# A helical minibinder against CbpM

A histidine on a loop marked one end of the binding site on CbpM, a chaperone modulator from Pseudomonadota. From there the site ran along a largely nonpolar helix to a group of acidic side chains. The starting binder, 76 residues long, lay against it with two helices.

Target sequence: MNESIDEPHAYRAEAHYEVTIEHVCLACGTDEQTIEVLVHEGVLDVAGHRPQDWRFDAAALARARRAVRLMRELHVNAAGVALALDLMDE

Starting binder: MSEENETPEERKERIRRNLEMQFRNLDILYQIANRFIKRAEERGDEAVVERLARRREAVRRQIKVTLLALIRVAEQ

The two are predicted to dock like this:
């Protein structure tokens, strides 16, 4: 009973897959320097000390995609997009 | 492609337009942030006030950098 109705564990496990900075760059169409700045500005919350050790979950990847898109569309840097995203969260 | 056919003057103009767009959009974000900060102050949400004020000041610094870059482009 509890397995079939309220527990889509297969989708949850795949949704919790973590990706590397290389995958984030490909998904966002950007370079590592951009992703690194977004992490250092606190736009993205990741675990790890060095960029090659960072792991991004689905939420971080989605936020990175939004951030990169806004930087391009608004012609703003990481400081600008960090503010824009905080305002949109409010 | 467009960079292959771009003269030095066209490149300078593209850079200037991008900097002007950046300045306008950062200034808009700064103004919107002021309104959000005021509303957060009125409701006593000190955490939001502090976070937005910190972000706003980072944007203010970038506005200054952008204006200096525009001056340097104009001097070329």
């Amino acid at each position: 009973m509890n397995e079939s109705i309220d527990e889509p564990h297969a989708y949850r496990a795949e949704a919790h897959y973590e990706v590397t900075i290389e995958h984030v760059c490909l998904a966002c169409g950007t370079d590592e320097q951009t992703i690194e700045v977004l992490v250092h500005e606190g736009v993205l919350d990741v675990a790890g000390h060095r960029p090659q050790d960072w792991r991004f979950d689905a939420a971080a990847l989605a936020r990175a995609r939004r951030a990169v898109r806004l930087m391009r569309e608004l012609h703003v840097n990481a400081a600008g997009v960090a503010l824009a995203l905080d305002l949109m969260d409010e | 492609m467009s960079e292959e056919n771009e003269t030095p003057e066209e490149r300078k103009e593209r850079i200037r337009r991008n900097l002007e767009m950046q300045f306008r959009n950062l200034d808009i974000l700064y103004q919107i942030a002021n309104r959000f900060i005021k509303r957060a102050e009125e409701r006593g949400d000190e955490a939001v006030v502090e976070r937005l004020a910190r972000r706003r000041e980072a944007v203010r610094r970038q506005i200054k950098v952008t204006l200096l870059a525009l001056i340097r482009v104009a001097e070329q």

Plausible as they may be, all structures and binding effects here were computed, not measured. A script chose the swaps, and each mutant was built on and compared with the reference, the best design up to that point. Target residues are marked as CbpM's, and all others belong to the binder.

## The His75 loop and nonpolar patch of CbpM

Mutant p.Gln22Ser + p.Phe36Ala. Predicted outcome: gain of affinity. On helix 1, Gln22 had only rested against CbpM His75, whereas the shorter serine also hydrogen-bonded to its backbone. Ala36 gave up most of the phenylalanine's packing on CbpM Leu87 and Glu90, and Leu52 loosened from that leucine too. The new hydrogen bond may have outweighed these losses, though neither swap was tested alone. This mutant became the reference.

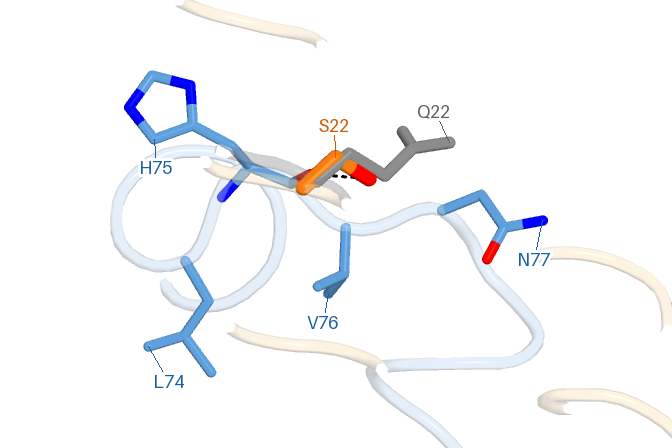
Close-up of p.Gln22Ser with CbpM Leu74, His75, Val76 and Asn77, showing the old side chain in gray, the new one in orange and the target in blue. Each close-up shows one of several predicted models, with close polar atoms joined by dashes; the text goes by what most predictions agree on, which may be fewer bonds.

The combination p.Leu29Glu + p.Ala58Asp + p.Gln62Trp was expected to weaken the complex greatly, and no reliable binding mode emerged. Leu29 had covered CbpM Gly80 and Ala84, a surface with nothing to offset a buried charge. On helix 2, Asp58 brought another charge near CbpM Ala79, and Trp62 replaced a hydrogen-bond partner of CbpM Asn77. Any of these could have been responsible.

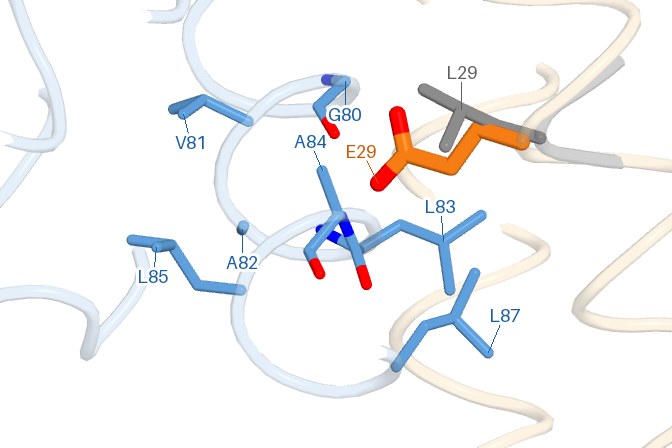
The p.Leu29Glu swap, drawn on the reference pose with CbpM Gly80, Leu83, Ala84 and Leu87.

In the p.Met21Leu + p.Val59Tyr mutant, predicted recognition of CbpM was much poorer, and the binder's placement was uncertain. Met21 had lain against CbpM His75, and Val59 against CbpM Leu83. Leucine preserved the methionine's nonpolar character, so the likelier problem was a large tyrosine ring in a space that had held valine.

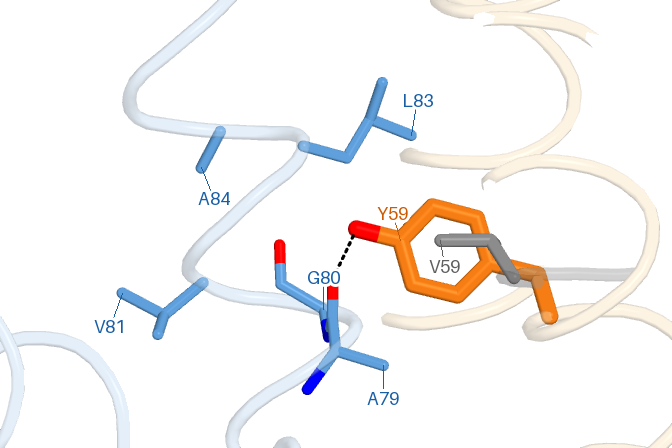
The p.Val59Tyr swap with CbpM Ala79, Gly80, Leu83 and Ala84.

For p.Met21Lys + p.Leu29Asn, the prediction was strongly unfavorable, with no dependable docking. Lys21 put a charge where methionine had met CbpM His75, and Asn29 put an amide where leucine had covered CbpM Gly80 and Ala84. Both contacts probably preferred nonpolar side chains.

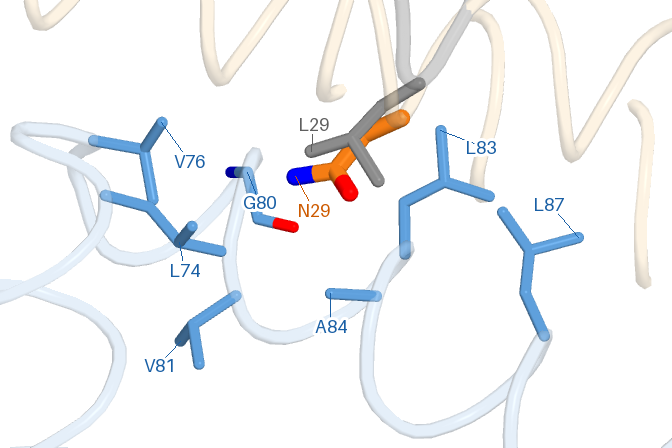
The p.Leu29Asn swap, drawn on the reference pose with CbpM Val76, Gly80, Leu83 and Ala84.

## The acidic edge of CbpM

Mutant p.Arg51Asn + p.Leu52Ile + p.Arg55Phe. Predicted outcome: a large loss of affinity. The model could not place the binder with confidence. Arg55 had formed salt bridges with CbpM Glu41 and Asp86, hydrogen-bonded to the backbone of that glutamate, and laid its stem on CbpM Ala82 and Leu83. Phenylalanine could offer only the packing. Arg51 had also paired with CbpM Asp86, while Leu52 had been marginal, so the lost positive charges were the likely cause.

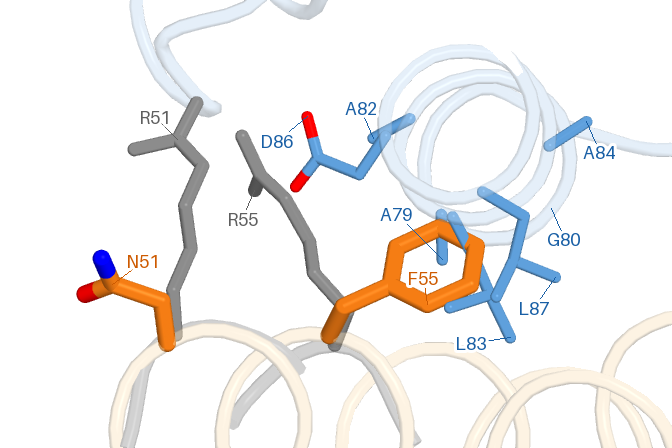
The p.Arg55Phe + p.Arg51Asn swaps, drawn on the reference pose with CbpM Ala82, Leu83 and Asp86.

The swaps p.Ile32Val + p.Arg43Tyr + p.Val48Arg were expected to weaken the complex. Val32 still met CbpM Leu87, but Tyr43 made no lasting contact where arginine had paired with CbpM Glu90. Arg48 kept the valine's packing on that glutamate and added a salt bridge to CbpM Asp86, which apparently did not make up for the other changes.

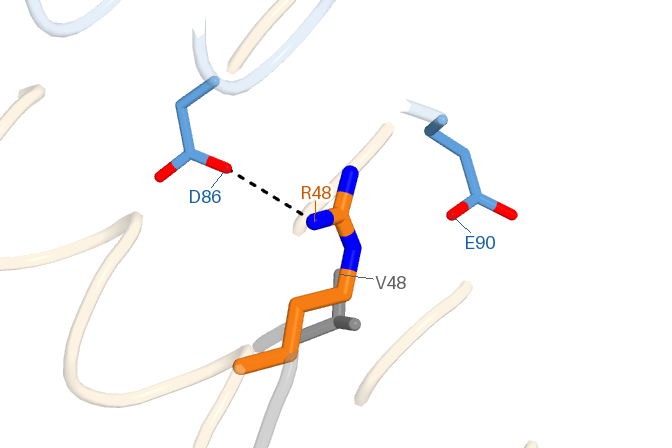
The p.Val48Arg swap with CbpM Asp86 and Glu90.

## Along binder helix 1

In the p.Glu9Ala + p.Met21Leu + p.Arg72Glu mutant, predicted recognition of CbpM was better. Leu21 sat against CbpM His75 as methionine had, and positions 9 and 72 stayed off the interface, so the contacts did not explain the gain. Leucine's acceptance here did point to Tyr59 as the trouble in their earlier pairing. All three swaps entered the reference.

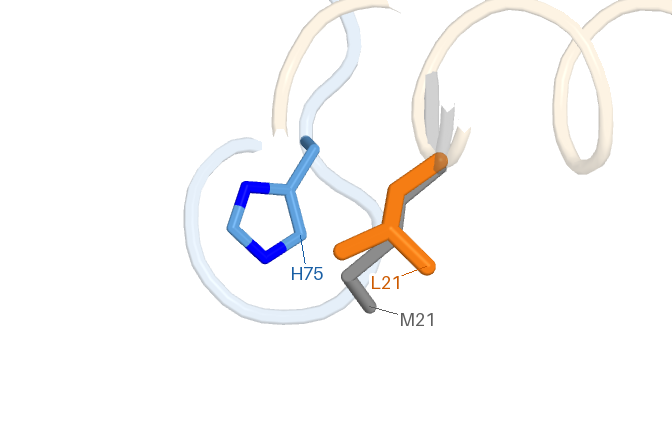
The p.Met21Leu swap with CbpM His75.

For p.Gln31Asp + p.Ile32Met + p.Leu67Gly, the prediction was favorable. Met32 took over the isoleucine's contact with CbpM Leu87, while positions 31 and 67 had no stable target contact before or after. Flexible methionine may have fitted the leucine better than a β-branched residue, but the contacts showed no clear cause. This mutant became the reference.

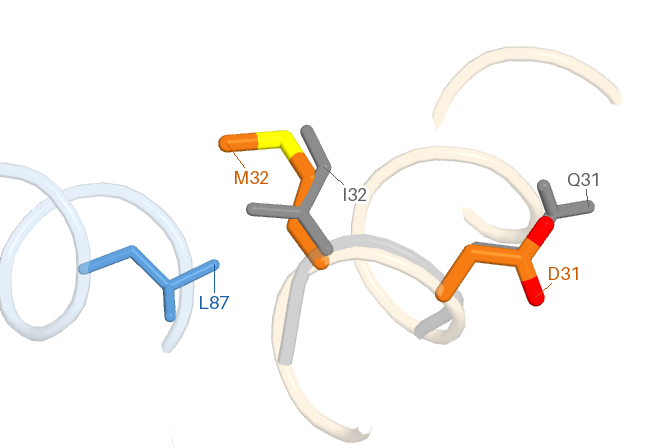
The p.Ile32Met + p.Gln31Asp swaps with CbpM Leu87.

Mutant p.Ala36Leu + p.Arg51Lys. Predicted outcome: loss of affinity. Leu36 restored packing on CbpM Leu87, and Lys51 leaned on CbpM Asp86, which Arg51 by now only grazed. Leu29 also gained contact with CbpM Leu83. The added packing left the loss unexplained, although it echoed the earlier gain when position 36 shrank.

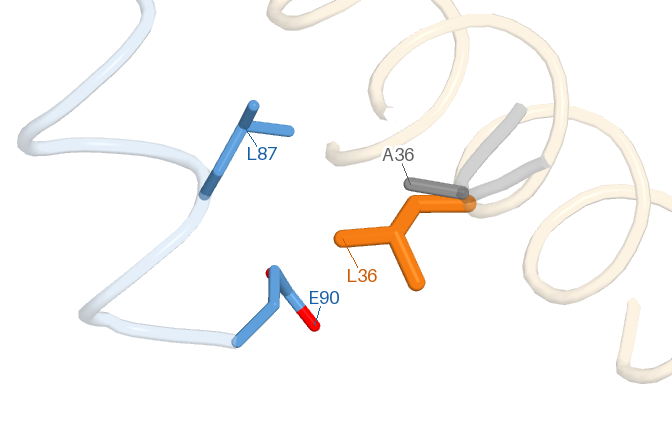
The p.Ala36Leu swap with CbpM Leu87 and Glu90.

The pair p.Leu29Phe + p.Ala33Gly was expected to leave the complex about as stable as before. Phe29 spread beyond CbpM Gly80 and Ala84 to reach CbpM Leu74, Val76 and Leu83. Gly33 lost the alanine's contact with CbpM Leu83 and only brushed CbpM Leu87. Wider coverage by the ring may have offset the loss of a methyl group and glycine's poor helix propensity. The reference was kept.

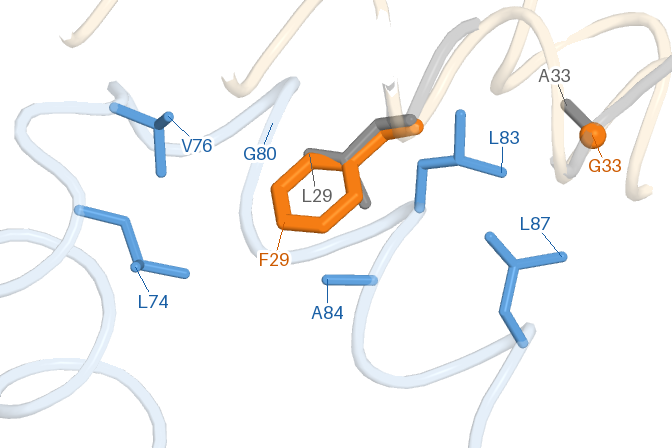
The p.Leu29Phe + p.Ala33Gly swaps with CbpM Leu74, Val76, Gly80, Leu83, Ala84 and Leu87.

## Around CbpM Leu83 and Asp86

In the p.Arg51Lys + p.Arg55Ile mutant, predicted recognition was far poorer, without a trustworthy pose. Lys51 conserved the charge at a marginal contact. Ile55, however, could not reproduce the arginine's bonds to CbpM Glu41 and Asp86, making it the stronger suspect.

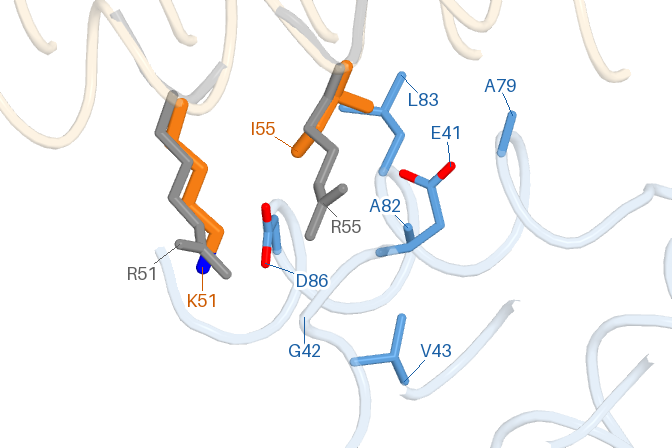
The p.Arg55Ile + p.Arg51Lys swaps, drawn on the reference pose with CbpM Glu41, Ala82, Leu83 and Asp86.

For p.Leu29Tyr + p.Arg51His + p.Arg55Leu, the prediction was strongly unfavorable, and the docking was unresolved. His51 and Leu55 stripped positive charge from beside CbpM Asp86. Tyr29 brought a hydroxyl to the nonpolar patch that had accepted phenylalanine, but its effect could not be separated from the loss of Arg55.

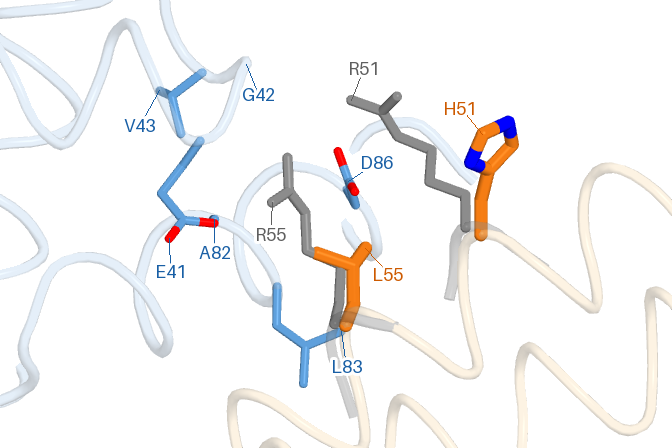
The p.Arg55Leu + p.Arg51His swaps, drawn on the reference pose with CbpM Glu41, Leu83 and Asp86.

Mutant p.Ala33Leu + p.Arg51Lys + p.Val59Ile. Predicted outcome: a large loss of affinity. No convincing complex formed, even with Arg55 present. Ala33 and Val59 had both pressed on CbpM Leu83, one from each helix, and enlarging them together may have crowded it. A contribution from Lys51 could not be excluded.

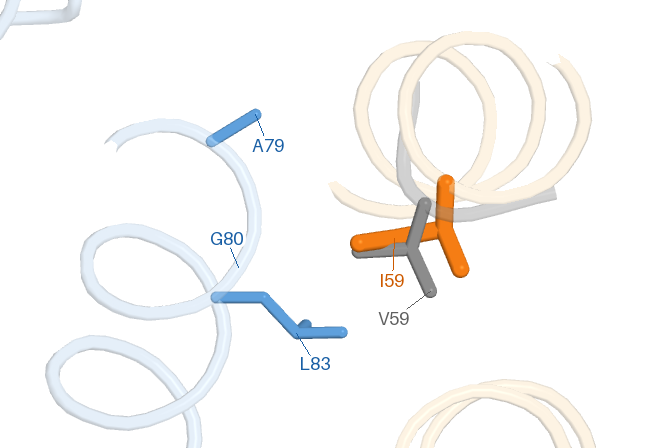
The p.Val59Ile swap with CbpM Ala79, Gly80 and Leu83.

## The loop and helix contacts of CbpM

The set p.Leu21Ile + p.Leu26Lys + p.Leu52Ala was expected to weaken the complex severely, leaving its geometry uncertain. Lys26 introduced a charge where leucine had met CbpM Val76, plausibly the costliest swap. Ile21 also changed the shape facing CbpM His75, and Ala52 trimmed a side chain that had skimmed CbpM Leu83, Asp86 and Leu87.

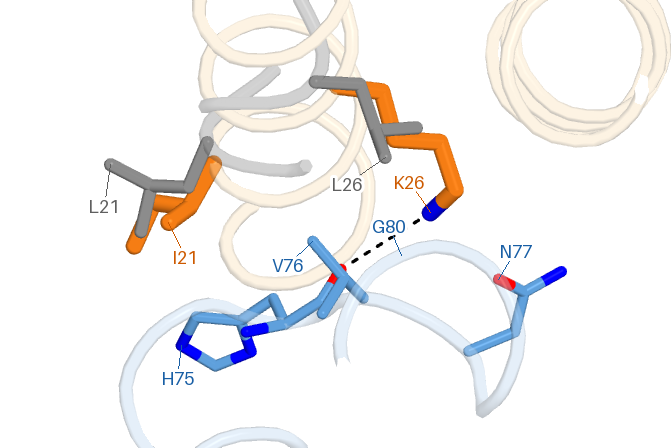
The p.Leu26Lys + p.Leu21Ile swaps with CbpM His75, Val76, Asn77 and Gly80.

In the p.Tyr30Ile + p.Met32Phe + p.Ala58Val mutant, predicted recognition was poorer. Phe32 only grazed CbpM Leu87, perhaps because a rigid ring could not settle where methionine had, although Leu52 gained packing there. Ile30 lost the tyrosine's faint contact with CbpM Leu83, and Val58 remained as peripheral to CbpM Ala79 as alanine had been.

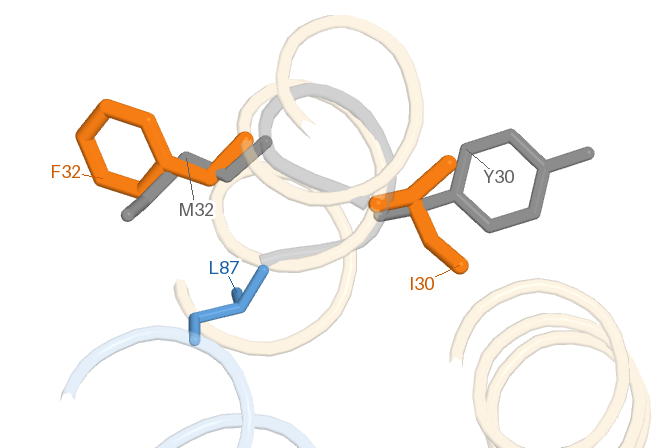
The p.Met32Phe + p.Tyr30Ile swaps with CbpM Leu87.

For p.Arg43Asp + p.Arg51Tyr, the prediction was strongly unfavorable. Tyr51 gained packing and a hydrogen bond with CbpM Asp86, but Arg55 slipped off CbpM Leu83. Asp43 lost the salt bridge to CbpM Glu90, and removing both arginines while adding an acid probably suited this negative surface poorly.

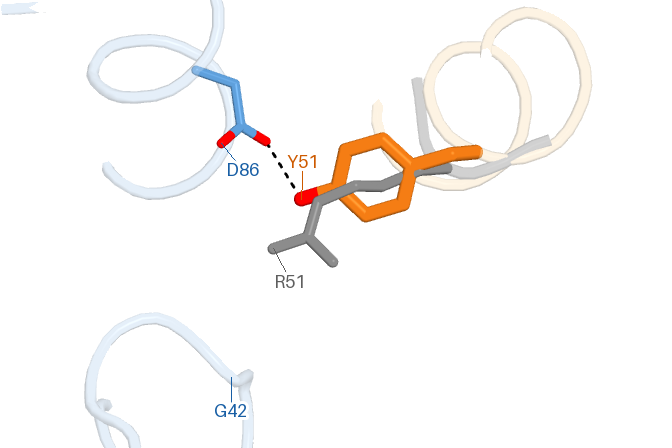
The p.Arg51Tyr swap with CbpM Gly42 and Asp86.

Mutant p.Asn18Gln + p.Ser22Gln. Predicted outcome: loss of affinity. Gln22 still lay against CbpM His75 but lacked the serine's backbone hydrogen bond, and Gln18 made only glancing contact with the histidine where asparagine had packed. Together with the first mutant, this suggested that short polar side chains fitted the loop better.

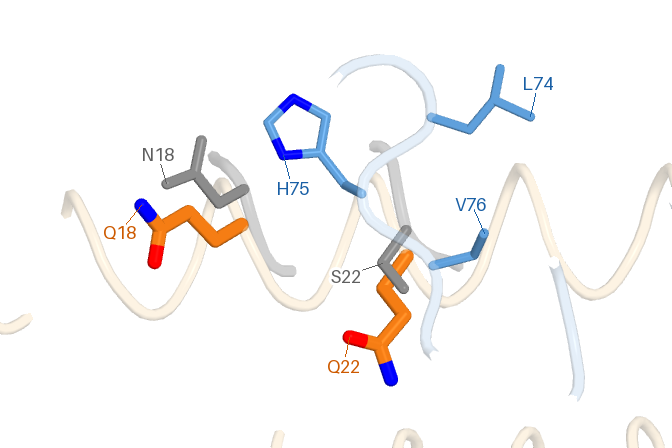
The p.Ser22Gln + p.Asn18Gln swaps with CbpM Leu74, His75 and Val76.

The swaps p.Arg43Ala + p.Leu52Tyr + p.Arg55Lys were expected to weaken the complex greatly. Lys55 kept the salt bridge to CbpM Asp86 and the packing on CbpM Ala82 and Leu83, but lost all hold on CbpM Glu41. Ala43 let go of CbpM Glu90, which paired with Arg39 instead. Tyr52 packed on CbpM Leu83, Asp86 and Leu87, hydrogen-bonding to the aspartate's backbone and to CbpM Glu90. These additions apparently could not replace the arginines.

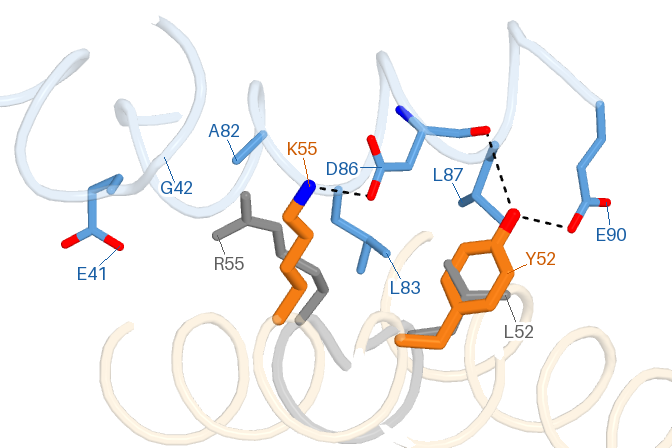
The p.Arg55Lys + p.Leu52Tyr swaps with CbpM Glu41, Leu83, Asp86, Leu87 and Glu90.

In the p.Arg43Lys + p.Arg55Asn + p.Ala58Val mutant, predicted recognition was much poorer, with no settled pose. Lys43 retained the charge that had faced CbpM Glu90, and Val58 had cost far less in an earlier mutant. Suspicion therefore fell on Asn55, neutral and probably too short to span CbpM Glu41 and Asp86.

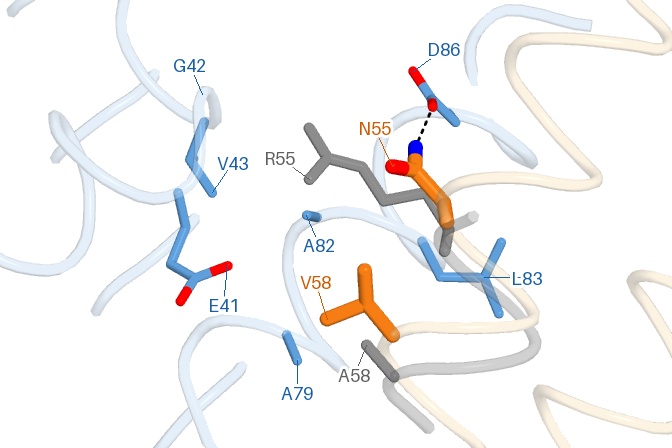
The p.Arg55Asn + p.Ala58Val swaps, drawn on the reference pose with CbpM Glu41, Ala79, Leu83 and Asp86.

## The whole interface

The best design was the last reference, carrying p.Glu9Ala + p.Met21Leu + p.Gln22Ser + p.Gln31Asp + p.Ile32Met + p.Phe36Ala + p.Leu67Gly + p.Arg72Glu. It was predicted to bind far better than the start, with a confidently modelled interface.

Final binder: MSEENETPAERKERIRRNLELSFRNLDILYDMANRAIKRAEERGDEAVVERLARRREAVRRQIKVTGLALIEVAEQ

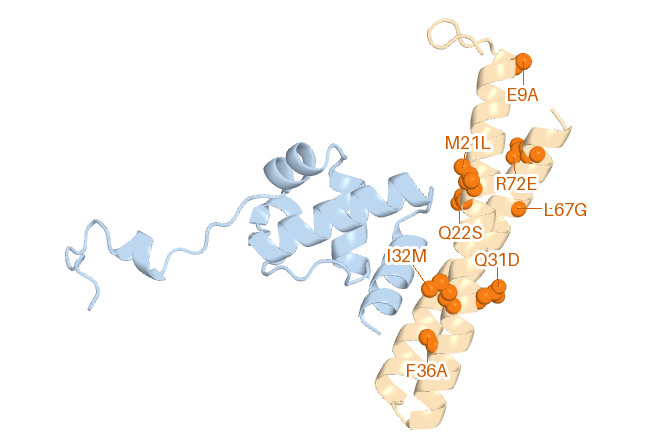
The final complex, with CbpM in pale blue, the binder in pale orange and the side chains that differ from the start as orange spheres.

Because swaps always came in groups, preferences at single positions remained inferences. At the target's loop, the predictions favored short polar Asn18 and Ser22 against CbpM His75, with the serine bonded to its backbone, and nonpolar Leu21 and Leu26 on CbpM His75 and Val76. Asn25, never varied, hydrogen-bonded to the backbone of CbpM Leu74, and Gln62 bonded to CbpM Asn77.

Along the target's helix, they favored nonpolar side chains of matched size: leucine, or phenylalanine alongside Gly33, at position 29 over CbpM Gly80 and Ala84, small Ala33 and Val59 around CbpM Leu83, and Met32 with a small Ala36 near CbpM Leu87.

At the acidic edge, they favored Arg55 spanning CbpM Glu41 and Asp86, and Arg43 pairing with CbpM Glu90 beside Val48. Every mutant lacking either arginine fared worse, even with lysine in its place, as did every mutant that replaced the more peripheral Arg51. The predictions argued against removing these charges, putting polar groups at positions 21, 26 or 29, or adding bulk around CbpM Leu83, and extra contacts alone were no assurance of a better design.